User: What chemical problem does this site pose for a nanobody? The target is a ubiquitin-like protease family profile domain-containing protein from Eurotiomycetidae.

Target sequence: MTSLPNQTCSAAAVRKVQNEILAGLPLNTLYVVLYVRTDPPIANDFHWGLYFHTDYSGGFKYHVKNPSTDGKGWLADHGRTGGLLKSNLLCVVNQIARVPGDKVAQIDPIMRSYDENLNAMHGITCRVWVLAITQKLMDKSIVHCSSVKDLEAECLSVGNGYMVEAVNSR

Starting nanobody: EVQLQASGGGLVQPGGSLRLSCAASGIIRLRYLESWYRQAPGKQREVVATILLGQLKSYQDSVEGRFTISRDMAKNTVYLQMNSLKPEDTAVYFCNAILRGRGLEEYWGQGTQVTVSS

Predicted starting complex, target first:
Amino acid sequence: MTSLPNQTCSAAAVRKVQNEILAGLPLNTLYVVLYVRTDPPIANDFHWGLYFHTDYSGGFKYHVKNPSTDGKGWLADHGRTGGLLKSNLLCVVNQIARVPGDKVAQIDPIMRSYDENLNAMHGITCRVWVLAITQKLMDKSIVHCSSVKDLEAECLSVGNGYMVEAVNSR
Amino acid sequence: EVQLQASGGGLVQPGGSLRLSCAASGIIRLRYLESWYRQAPGKQREVVATILLGQLKSYQDSVEGRFTISRDMAKNTVYLQMNSLKPEDTAVYFCNAILRGRGLEEYWGQGTQVTVSS
């Protein structure tokens, strides 16, 4: 049995599907998101962030980055996005909470709670920051998981599994 | 070249179950969107279920709660578990994959017939 002939899919058709999937995500839902850094991907080498899906067209992405070698250090880079699913590098979208309506207003302040002190965080990386925020969310009973260590292992397992896509390539 | 092989169709009574499989072969990098479509006689091909990045799922309203799409990373296979089947589910089912490379490349498997009849 053989597949149908290969053809190039239009960007508009893919964008429609992306928008439909995004609009279908449950509202007020938090995710850990991971991005591959390289092609080919390197195991355990991801950029980490958080996504809060707040309406049918998008939500808020929260992450920290270190964009310079000249001593600027880590910076918060938070903002609204409708394009989560458009990233070529996105590989993990791991749901961690459905946020009750009465706790929605707490999310943004929690996400920003380290922003003035990022470079004082011990061993700061994007991953360390995500796990620290997740621990705060657990302490507020917004996220329910056994531990941030277990969540880290789960997210890495999913991301590393993304890398094992090659089959019968001789 | 990427090839998709759909299987698992058959004849089943109303209320029954089937599991469709879509096995992929060839060099596959960065799977993006994988879907099951169906086409009943005289009707246009329609999307039934979609899975993005092997993780985010979407369903046609008429199958939600009865059908489950999933992906087995180790076997490089996408499944459609179809429960509580109804005569209106009768169709040829096609799997589809959109891969990310230099652009978006779309691939289709051959259809597998599902017939729900008393």

Advisor: The binder must cover greasy side chains on helices and loops while satisfying exposed backbone groups that need hydrogen bonds. Every structure and effect on binding here is a computational prediction, not a measurement. Numbering runs sequentially along each chain, not by an antibody scheme.

User: In the binder's CDR3, Leu104 bonds backbone to backbone with target Cys9 and packs against Val14. What about Leu104 to Tyr?

Advisor: It comes out ahead in the prediction and is carried forward. Tyrosine keeps both contacts and adds packing on target Cys9 and Ala11, so its ring probably covers this patch more fully.

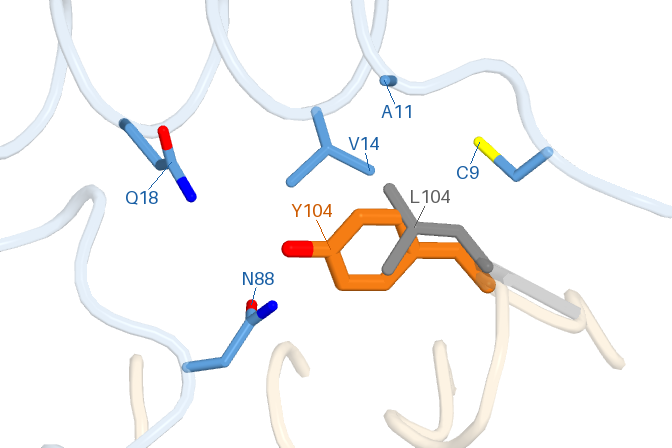
Leu104 to Tyr beside Cys9, Ala11 and Val14, with the old side chain gray, the new orange and target residues blue. The close-ups each come from a single predicted structure, whose polar contacts are dashed; the text counts only contacts that most of the models share.

User: Next come Ser58 to Glu, Arg100 to His and Tyr104 to Ile. Ser58 grazes target Ile21, Arg100 bonds to the backbone of Ser87, Asn88 and Leu90, and Tyr104 sits as described.

Advisor: This variant falls far behind in the prediction. Glu58 only brushes the target, His100 loses the hydrogen bonds, and Ile104 packs without the Cys9 bond. Those losses may matter, but no mutation is isolated.

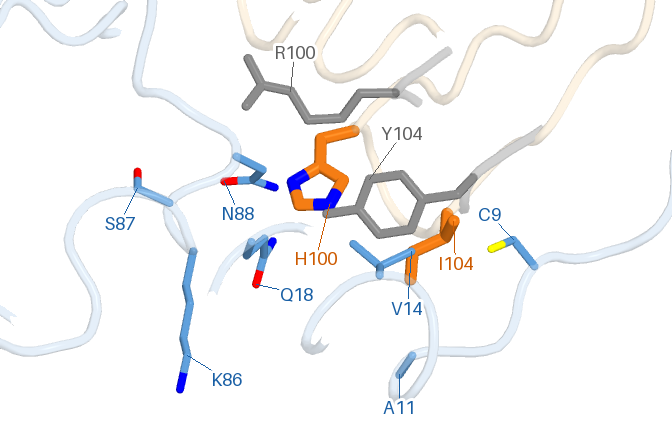
Tyr104 to Ile and Arg100 to His near Cys9, Val14, Ser87 and Asn88.

User: CDR1's Leu33 rests on target Val17. How does Leu33 to Trp fare?

Advisor: The prediction puts it behind. Tryptophan also reaches target Val14, but binder Tyr32 loses that contact and Tyr104 leaves Ala11. The bulky ring may crowd its neighbors.

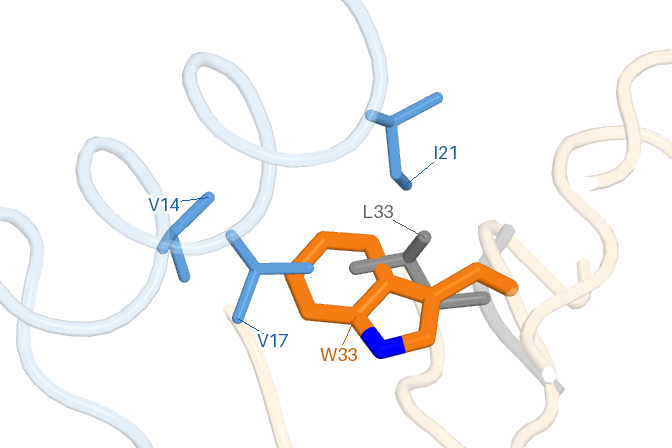
Leu33 to Trp near Val14, Val17 and Ile21.

User: And Gln55 to Asn, in CDR2? Glutamine bonds to the backbone of target Cys91 and Val93 and packs against Val92, Val93 and Val158.

Advisor: It comes out far behind in the prediction. Asparagine bonds to target Asn94 instead. One carbon shorter, it probably cannot position its amide along the strand's backbone.

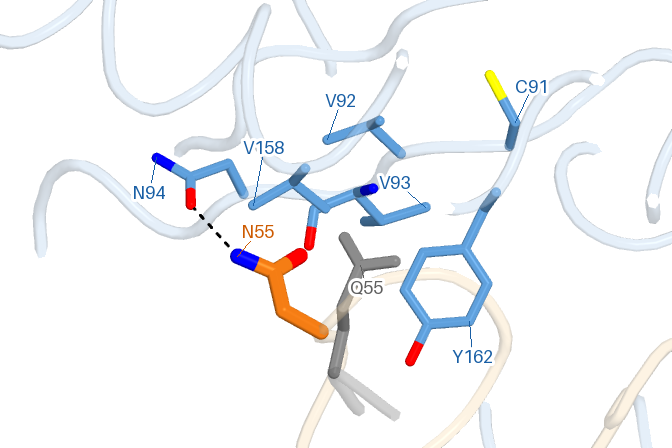
Gln55 to Asn near Cys91, Val93 and Asn94.

User: What about Ser58 to Lys with Glu105 to Arg? The old residues just graze target Ile21 and Gln7, respectively.

Advisor: The pair comes out ahead in the prediction, and both join the best design so far. Lys58 packs against target Glu20 and Ile21, while Arg105 still only grazes Gln7. Lysine's length and charge may suit that greasy and acidic spot, though its share is uncertain.

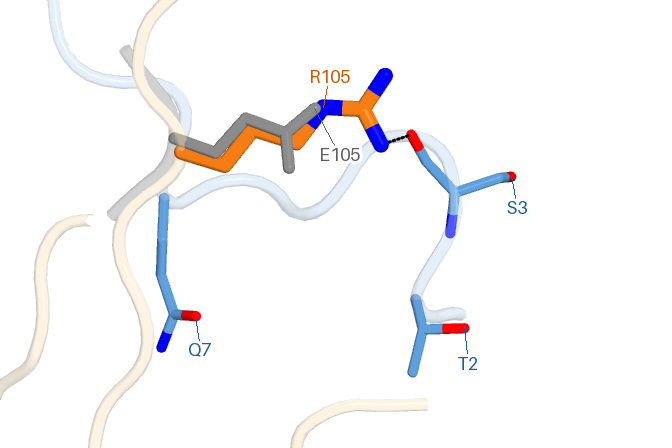
Glu105 to Arg near Thr2, Ser3 and Gln7.

User: Suppose Gln55 to Ser accompanies Arg105 to Glu. Gln55 holds the target strand at Cys91 and Val93, while Arg105 skims Gln7.

Advisor: That lands behind in the prediction. Ser55 retains only the Val93 bond, and Glu105 remains peripheral. Shorter reach at 55 is plausible, but the charge reversal could contribute.

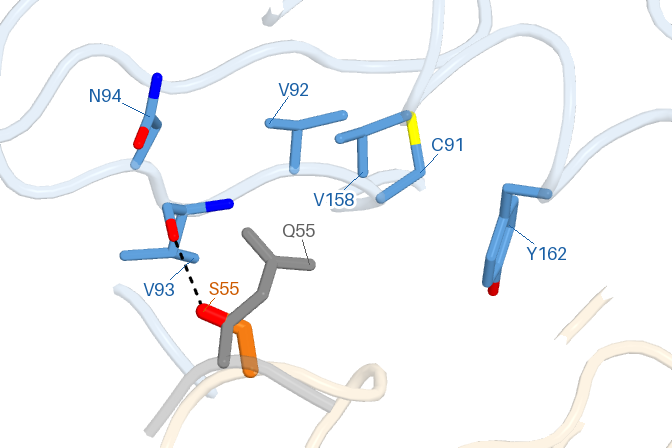
Gln55 to Ser near Cys91, Val92 and Val93.

User: Now Leu30 to Gly, Arg31 to Ile and Ile98 to Val. Leu30 lightly touches target Glu165 and Ala166, Arg31 brushes Tyr162, and Ile98 skims Cys9 and Val14.

Advisor: In the prediction this variant comes out ahead, so all three stay. Ile31 packs against target Tyr162, Val98 settles on Cys9, and Gly30 grazes Val164. Compact hydrophobic side chains may fit more snugly, but the credit cannot be divided.

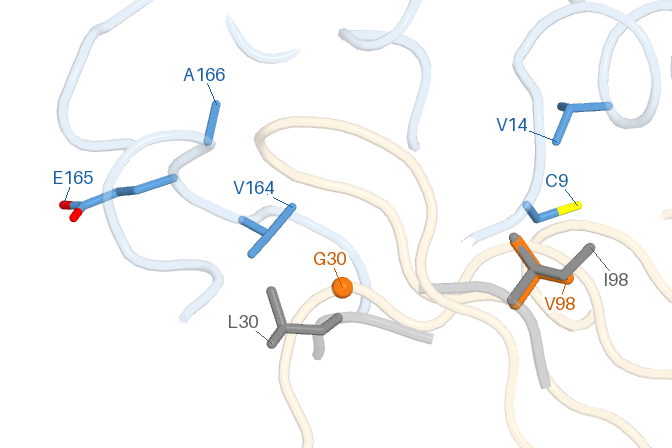
Leu30 to Gly and Ile98 to Val near Cys9, Val14, Val164 and Glu165.

User: How about Gly54 to Glu, Arg100 to Leu and Gly101 to Asp? Gly54 brushes target Tyr162, Arg100 now bonds to the backbone of Asn88, Leu90 and Tyr162, and Gly101 has no steady contact.

Advisor: They come out behind in the prediction. The binder shifts, with Glu54 on target Val158, Leu100 on Val14 and Asp101 on Asn88. Binder Arg29 gains a salt bridge to target Asp39, but that apparently cannot offset the hydrogen bonds lost at binder positions 32, 55 and 100.

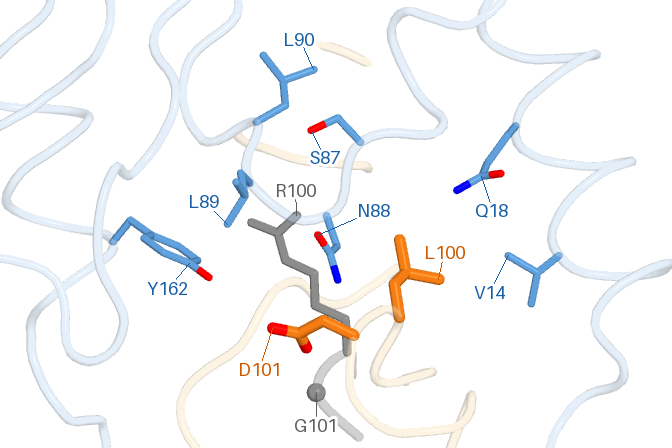
Arg100 to Leu and Gly101 to Asp near Val14, Asn88 and Leu90.

User: Take Leu53 to Val with Tyr104 to Asn. Leu53 packs against target Leu90, Cys91 and Tyr162. Tyr104 covers its patch and now also bonds to Asn88.

Advisor: The prediction leaves this far behind. Both positions keep their backbone bonds, but Val53 loses its packing and Asn104 packs only on target Val14. Together they probably bury too little hydrophobic surface.

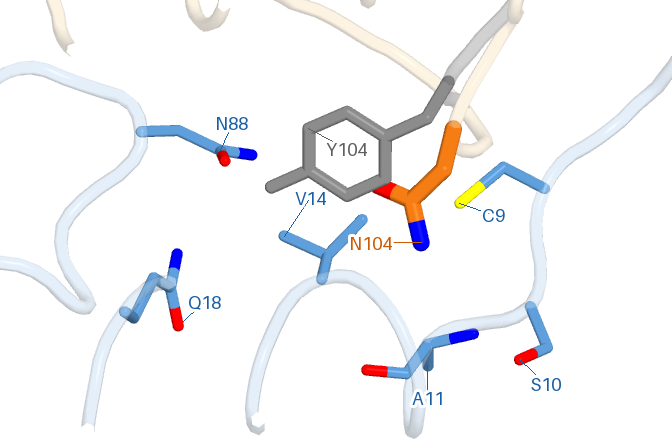
Tyr104 to Asn near Cys9, Ala11, Val14 and Asn88.

User: Binder Ile31 leans on target Tyr162. What does Ile31 to Met do?

Advisor: It comes out about level in the prediction and is not kept. Methionine hardly touches the ring, suggesting that this contact contributes little.

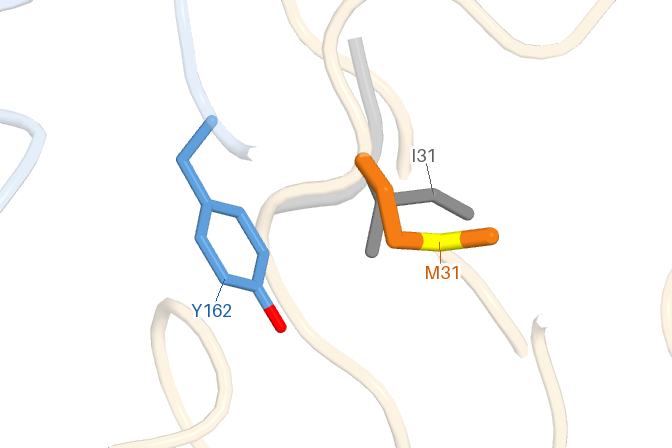
Ile31 to Met beside Tyr162.

User: Consider Gly30 to Pro, Tyr104 to Arg and Glu106 to Arg. Gly30 grazes target Val164, Tyr104 spans Cys9, Ala11, Val14 and Asn88, and Glu106 pairs backbones with Gln7.

Advisor: Here the variant ends up far behind in the prediction. The binder repositions, with Pro30 on target Tyr162, Arg104 on Val14 and Arg106 on Cys9. The backbone bonds to Gln7 and Cys9 vanish, which may loosen CDR3, though any of the mutations could be responsible.

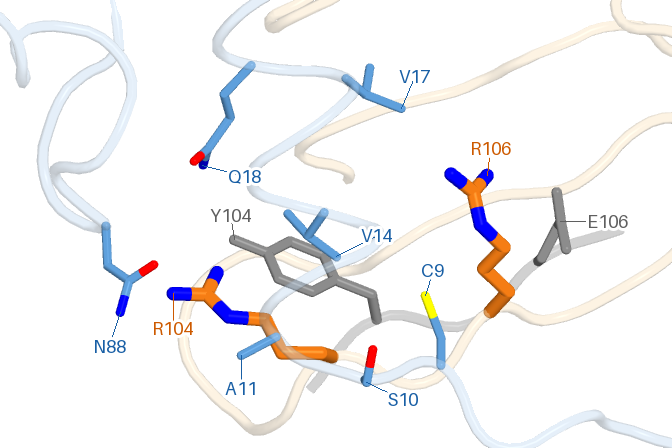
Tyr104 to Arg and Glu106 to Arg near Cys9, Val14 and Asn88.

User: And Ile31 to Val, where isoleucine contacts target Tyr162?

Advisor: The prediction is roughly a tie, so isoleucine stays. Valine still packs against the ring, and the missing carbon seems dispensable.

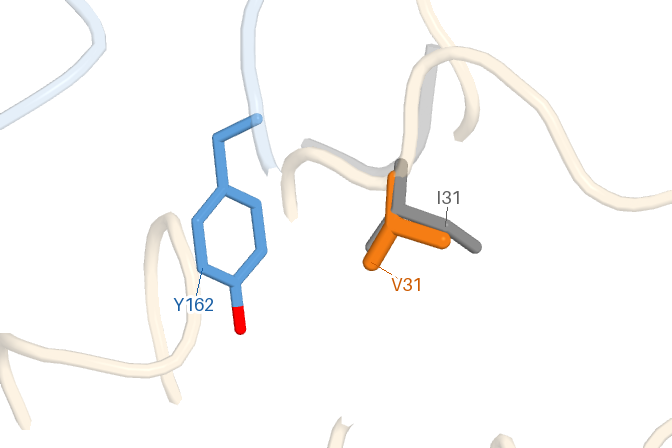
Ile31 to Val beside Tyr162.

User: What of Leu56 to Tyr with Tyr104 to Leu? Leu56 nestles among target Ile21, Leu25, Leu85 and Val93, while Tyr104 holds its usual contacts.

Advisor: This comes out far behind in the prediction. The binder moves: Tyr56 reaches target Tyr31 but leaves Ile21 and Leu85, binder Gln55 loses its bond to target Cys91, and Leu104 gives up Ala11 and Asn88. Leucine was already less favored at 104, and a ring at 56 may be too bulky.

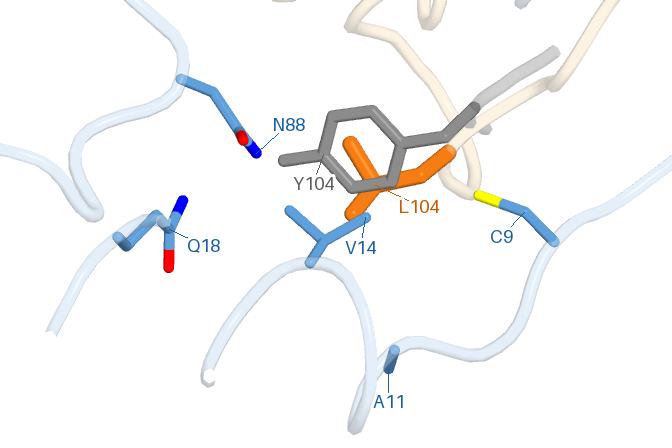
Tyr104 to Leu near Cys9, Ala11, Val14 and Asn88.

User: What about Arg100 to Tyr alone? Arginine bonds to the backbone of target Asn88, Leu90 and Tyr162.

Advisor: By itself it drops far behind in the prediction. Tyrosine bonds and packs only with Asn88. Arginine's flexible arm and branching hydrogen-bond donors likely bridge backbone oxygens that histidine, leucine and tyrosine cannot.

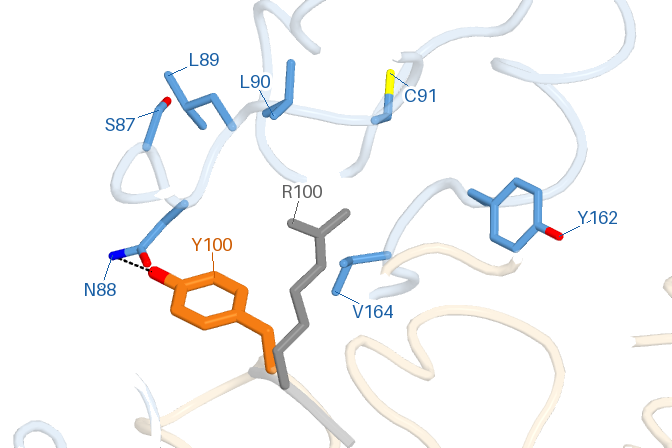
Arg100 to Tyr near Asn88, Leu90 and Tyr162.

User: And Leu33 to Asp with Arg105 to Lys? Leu33 rests on target Val17, while Arg105 skims Asn6, Gln7 and Thr8.

Advisor: The two come out far behind in the prediction. In a shifted arrangement, Asp33 bonds to target Gln18, binder Tyr32 loses its bonds to target Gln18 and Leu85, and Lys105 has no steady contact. Putting charge against a greasy helix is the likelier cause, though it is not isolated.

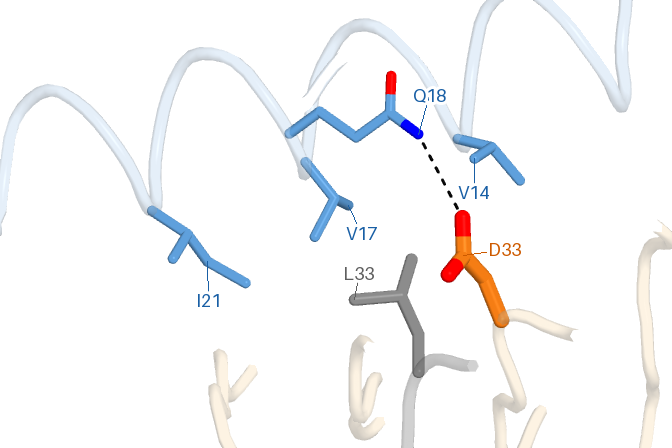
Leu33 to Asp near Val14, Val17, Gln18 and Ile21.

User: Which design is best overall, and what does this target want?

Advisor: The best carries Leu30 to Gly, Arg31 to Ile, Ser58 to Lys, Ile98 to Val, Leu104 to Tyr and Glu105 to Arg. It comes out far ahead of the start in the prediction, with a confidently modelled interface.

Best design: EVQLQASGGGLVQPGGSLRLSCAASGIIRGIYLESWYRQAPGKQREVVATILLGQLKKYQDSVEGRFTISRDMAKNTVYLQMNSLKPEDTAVYFCNAVLRGRGYREYWGQGTQVTVSS

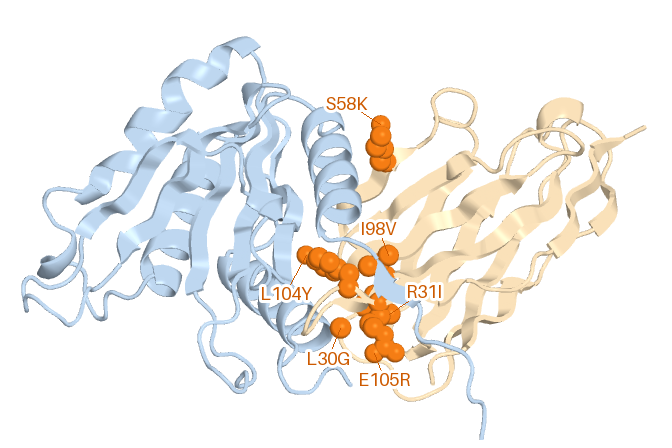
The final complex, with the target pale blue, the binder pale orange and side chains that differ from the start as orange spheres.

The predictions favor long hydrogen-bonding side chains facing the target's backbone: binder Gln55 at Cys91 and Val93, and Arg100 at Asn88, Leu90 and Tyr162. They favor tyrosine at 104, covering target Cys9, Ala11 and Val14, and leucine at 33. The best design also keeps leucines at 52, 53 and 56 on hydrophobic surface, Tyr32 bonded to target Gln18 and Leu85, and CDR3's backbone paired with target Gln7 and Cys9. Position 31 accepts isoleucine, valine or methionine.

The predictions argue against shortening Gln55, replacing Arg100 or enlarging Leu33. Less certainly, since these mutations came in groups, they disfavor charge at 33, a smaller residue at 53, a ring at 56 and giving up tyrosine at 104.